Q: How does this nanobody sit on its target, an Apea-like HEPN domain-containing protein from Saccharophagus degradans?
Target: MKIYLSCYKCNHQKKYPSTLVDNGIYELACENGHKISICLQQTKFEQLYEISLNAIIDGYFREAVASMNAAIERFYEFYIEFVMTENKRGDTFDDVWKRVSSQSERQLGAYIFLYTLKNNRIPPLLSNNKVSFRNSVVHEGEFPTADKTTDFCKSATDVIVPVLKEMKGEWDIFRAVRIRDMTEKYGAPSLNEDVQLESPISCLEAIENGATFEQTLKMLASMRNA
Starting nanobody: QVQLQESGGGLVQAGGSLRLSCAASEHTDNLAAVGWFRQAPGKEREFVAAINTKSGSTYYADSVKGRFTISRDNAKRTQYLQMSSLKPEDTAVYYCAASFLSNVRLLPRTAFYWGQGTQVTVSS

Co-folded model of the target and the binder:
Amino acid sequence: MKIYLSCYKCNHQKKYPSTLVDNGIYELACENGHKISICLQQTKFEQLYEISLNAIIDGYFREAVASMNAAIERFYEFYIEFVMTENKRGDTFDDVWKRVSSQSERQLGAYIFLYTLKNNRIPPLLSNNKVSFRNSVVHEGEFPTADKTTDFCKSATDVIVPVLKEMKGEWDIFRAVRIRDMTEKYGAPSLNEDVQLESPISCLEAIENGATFEQTLKMLASMRNA
Amino acid sequence: QVQLQESGGGLVQAGGSLRLSCAASEHTDNLAAVGWFRQAPGKEREFVAAINTKSGSTYYADSVKGRFTISRDNAKRTQYLQMSSLKPEDTAVYYCAASFLSNVRLLPRTAFYWGQGTQVTVSS
């Protein structure tokens, strides 16, 4: 998946293609000789979600399922951190997370209990059929059809988006977790005037605001071909 | 399905004024960015103005700053482009666009909905 960077010292006049890196820091040398560091204002679950939708458009359906599954798991991690931060335990999150992070079912269990404690209801979850489908694709190498892939990704969206909307109702906590992940978890330098912050597109934002999954894929495909 | 419909175009003398309107055919309360674009014959489509529907922040092309004003009536779900001090160079088909994404700088590429366009002709 390509991302596009721009130089703030040139007033964003030109877009430079790049690819995602794990530490979230991008070095740009623009045509006018400026050298800047760029940090994306985007969580890892958002980036994995974008990768999954781009894979659908490109016909890489196994990869779309795998990236979407990774997006859900990183979303569970982000939510658990959000709840712990809300309860003044954010500083200990990394140490606690190490005790559960080795197994997906431990991560899911922690998510379910913390969500239920906070909201007095069970969170939206993938059905057993969707979990079995994901396992056959990711662990057993099944070649999923386009329809089954889209259906899985729509189900994953229905897990993430309602909860993400609730989290953004607590904006100060949400922003604090995102900033900490950018500065501590992903290795980004301290946010200062030497680091440009970028806000790339977020297909999750479109769906949060009422777009359908299909409309969002259509917009993404059109934007890529423009 | 949602479609945007422009109205208020027409013929006007140089120095005159027009007000364009754009309304959705259906209820689209959560649109996050709306904008106006124009295309003269033989030219590429260009940005005119945009508004973030939640913050109310407005953005204008340099060629129209101080002459055009974008606004939105959220209760009516209608955006407006007030055009004043019109010049022959403003002659074009004017299009409205809307997105569920709030970053107005990404329009038109992030547009979910477009209008069919309304002709504005400014005579000398």

A: All structures and binding effects here are predictions, with nothing measured. Numbering is sequential along each chain, without an antibody scheme.

The binder relies mostly on CDR3. Its F100, L101 and F112 meet around the target's helical A206, while L106 rests on the target's loop residue I201. Binder residues N30, S102 and Y113 hydrogen-bond to target residues N209, E205 and Q215, respectively, and binder R109 bonds to the backbone of target M223.

Q: What does the first trial, T110M in CDR3, do?

A: It brings a large predicted loss. Threonine touches target M219, and methionine reaches I201 and M223 too. However, binder R109 now lies near target K15, so the longer side chain may push like charges together.

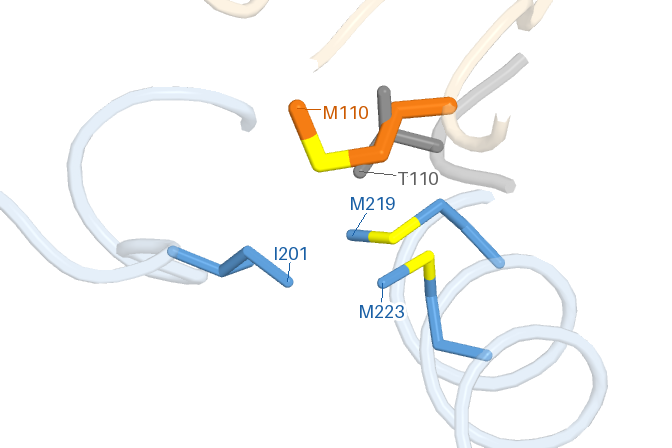
T110M beside target I201, M219 and M223, with the old side chain gray, the new one orange and target residues blue. Throughout, dashed lines are the polar contacts of just the one model drawn; the description keeps to bonds found in a majority of the models.

Q: And L101I, also in CDR3?

A: It scores level with the start, which remains the current lead. Isoleucine keeps leucine's hydrophobic contact with target I201 and A206 but no longer touches E205, apparently at little cost.

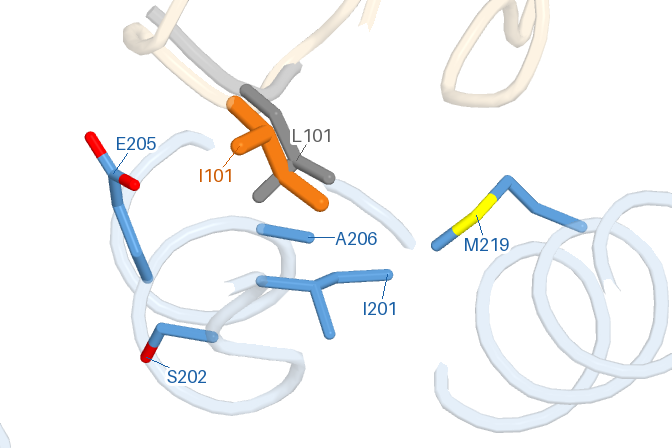
L101I with target I201, E205 and A206.

Q: What about L101M?

A: This swap is expected to enhance affinity and becomes the current lead. Methionine also leaves target E205 and keeps I201 and A206, but adds S202, C203 and M219. Its flexible chain probably fills this space better, even though binder R109 loses its bond to target M223.

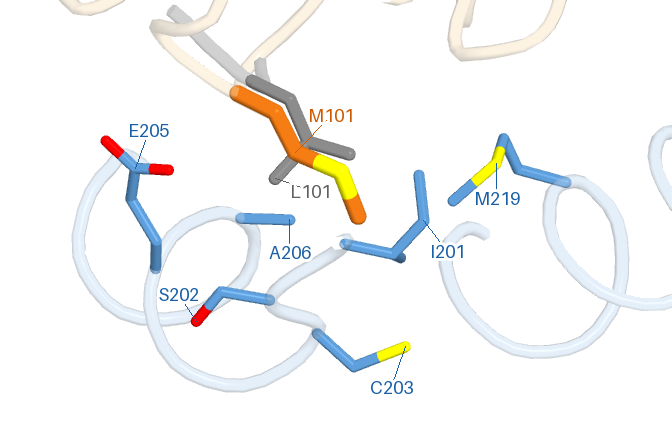
L101M with target I201, S202, C203, A206 and M219.

Q: How does N103Y in CDR3 fare?

A: It scores far below the current lead. Asparagine hydrogen-bonds to the backbone of target S199, whereas tyrosine bonds to E198. Binder R109 regains its bond to target M223, but that seems a poor trade for a short polar anchor on the target's loop.

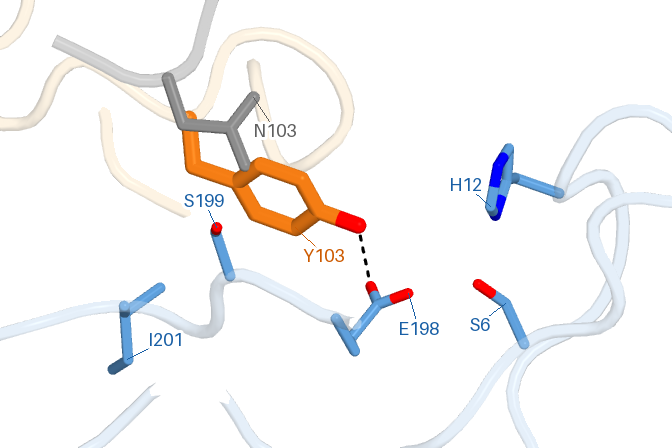
N103Y with target E198, S199 and I201.

Q: And L106V/F112M/Y113L, all in CDR3?

A: Together they are expected to reduce affinity sharply. In the current lead, L106 touches target I201, F112 spreads across A206, A211, Q215, T216 and M219, and Y113 bonds to Q215. The variant cannot be placed reliably, so its contacts are unknown and no single swap can be blamed.

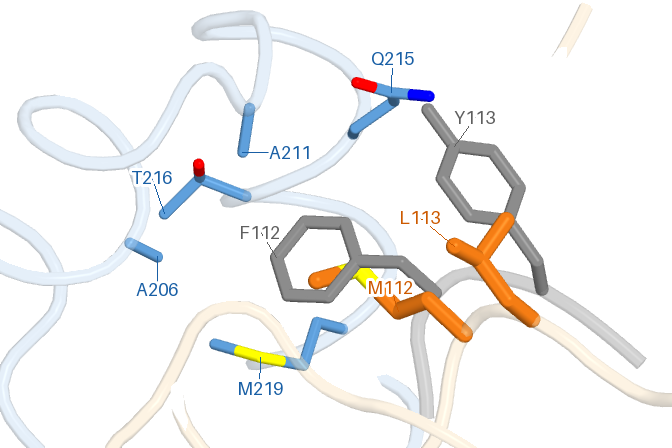
F112M/Y113L with target A206, A211, Q215, T216 and M219.

Q: What happens with N103H?

A: The result is a predicted loss, milder than with tyrosine. Histidine leans on target I201 and gives up the S199 bond. Binder R109 again recovers target M223, but binder M101 and L106 lose target S202 and I201, respectively. Both replacements suggest that asparagine's backbone bond matters.

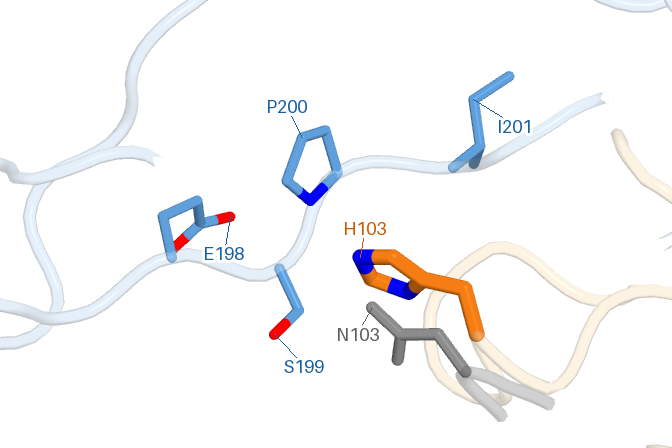
N103H with target S199, P200 and I201.

Q: How about F100Y in CDR3?

A: Predicted affinity is essentially unchanged, and F100 stays. Either ring lies against target A206, N209, G210 and A211, with the same backbone bond to N209. The added hydroxyl finds no partner.

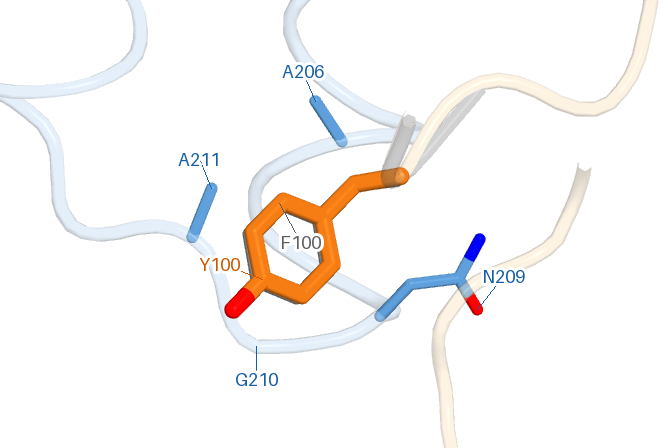
F100Y with target A206, N209, G210 and A211.

Q: What does N30F do in CDR1?

A: It gives a large predicted loss. Asparagine nestles against target N209 and hydrogen-bonds to its backbone, which a phenylalanine side chain cannot do. That is a plausible cause, though the variant's position on the target is too uncertain to confirm it.

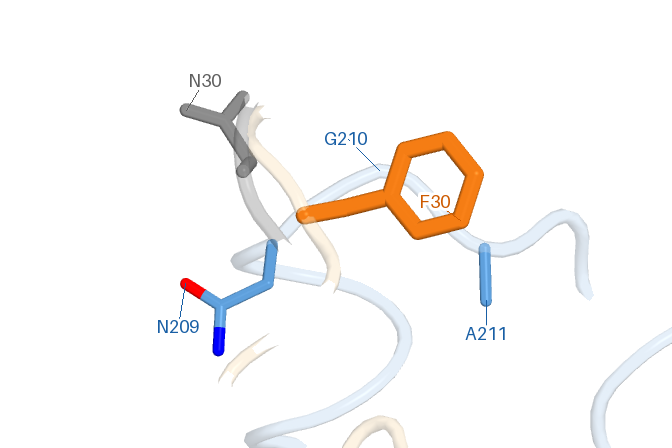
N30F laid onto the earlier design's pose, with target N209, G210 and A211.

Q: And the CDR3 combination M101I/R105Y/L106N?

A: It scores above the current lead and replaces it. I101 keeps methionine's target contacts except C203, and N106 touches target I201 as leucine did. Where R105 only grazed target H12, Y105 packs against it and bonds through its backbone to K15. Binder Y59 also engages target N11 and H12. This wider footprint may explain the predicted gain, but the credit cannot be divided among the swaps.

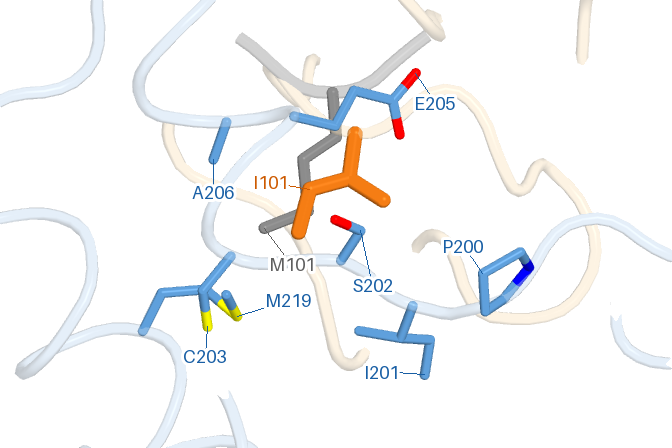
M101I with target I201, S202, C203, A206 and M219.

Q: What comes of Y113M in CDR3?

A: A steep drop in predicted affinity. Tyrosine's hydrogen bond to target Q215 disappears, and methionine finds no lasting contact. Binder I101 loses target S202, while binder R109 meets target K15. The site seems to need a polar group with tyrosine's reach.

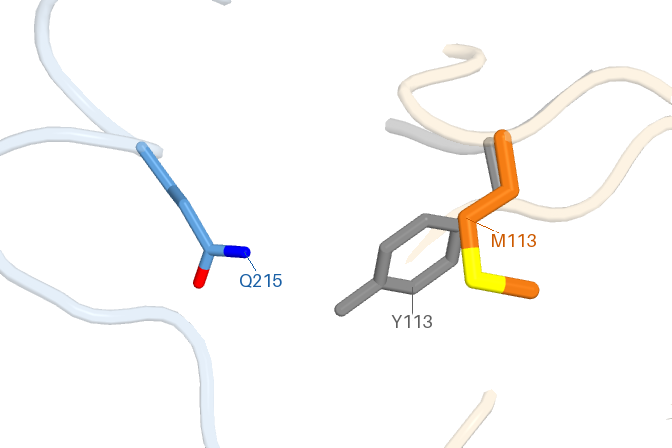
Y113M with target Q215.

Q: And Y59I/F100L/Y105F, spanning CDR2 and CDR3?

A: This trial scores far below the current lead. I59 merely brushes target N11, losing tyrosine's backbone-directed bond and its H12 contact. L100 lets go of target G210, and F105 keeps H12 but loses the backbone bond to K15. Binder D62 also loses contacts with target N11 and Q13, and I101 with S202. The grip on the N11–K15 loop appears to loosen, though no swap is isolated.

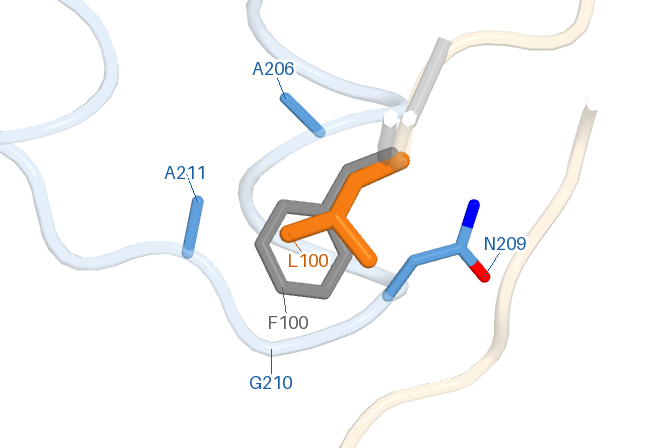
F100L with target A206, N209, G210 and A211.

Q: What about S102K in CDR3?

A: It is expected to reduce affinity greatly. Serine bonds to target E205 through both backbone and hydroxyl. Lysine keeps the backbone bond, but its side chain only lies against the glutamate, despite their opposite charges. Binder Y59 also loses target N11 and H12. Lysine is probably too long for this fit.

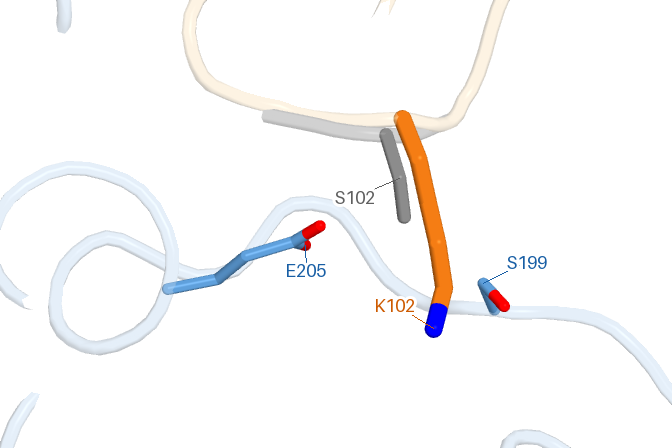
S102K with target S199 and E205.

Q: How does T110V compare?

A: It scores about the same, so T110 stays. Threonine now touches target I201, and valine adds M219, while binder K65 gains a bond to target N11. Alongside the methionine trial, this suggests that compact size matters more here than the hydroxyl.

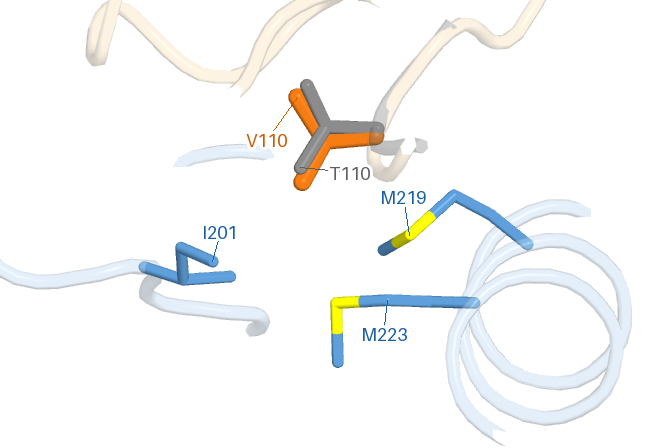
T110V with target I201, M219 and M223.

Q: And P108E in CDR3?

A: It yields a predicted gain and becomes the current lead. Neither proline nor glutamate touches the target consistently, so contacts do not explain this. A change in loop flexibility or charge is possible.

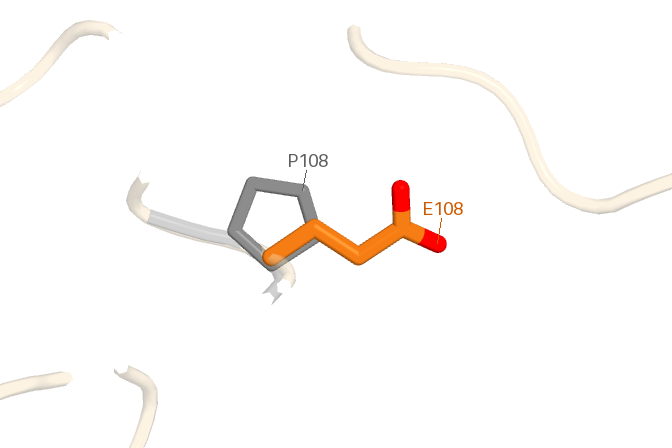
P108E, with no target residue close enough to be drawn.

Q: Which design is best overall?

A: The one carrying L101I/R105Y/L106N/P108E. It scores far above the start, and its interface is modelled with confidence.
Final nanobody: QVQLQESGGGLVQAGGSLRLSCAASEHTDNLAAVGWFRQAPGKEREFVAAINTKSGSTYYADSVKGRFTISRDNAKRTQYLQMSSLKPEDTAVYYCAASFISNVYNLERTAFYWGQGTQVTVSS

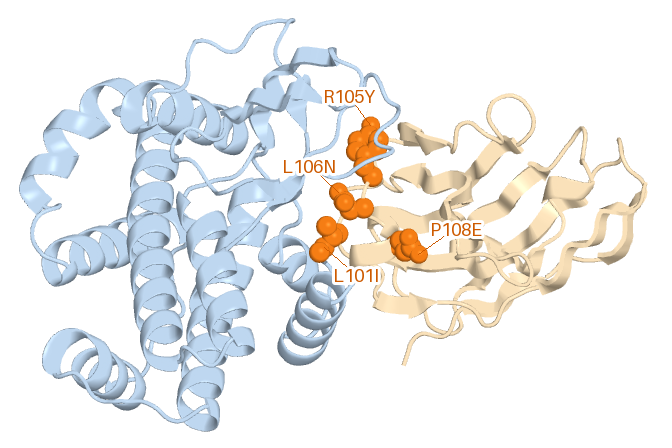
The final complex, target pale blue and binder pale orange, with side chains that differ from the start as orange spheres.

Q: What does this target want from a binder?

A: The predictions favor a hydrophobic core ringed by well-fitted hydrogen bonds. Binder position 100 suits an aromatic ring, and 101 a nonpolar side chain against target I201 and A206. F112 covers the helical surface beside them, though it is never varied alone. Around these, the predictions favor short polar N30, S102 and N103, facing target N209, E205 and S199, and Y113 reaching target Q215. The best design also holds the target's N11–K15 loop with Y59, Y105 and framework residues Y60, D62 and K65, and carries glutamate at 108 for reasons unclear.

They disfavor bulky replacements at binder positions 30, 102 and 103, a long side chain at 110, and losing the polar tip at 113. Extra contact alone does not ensure a predicted gain.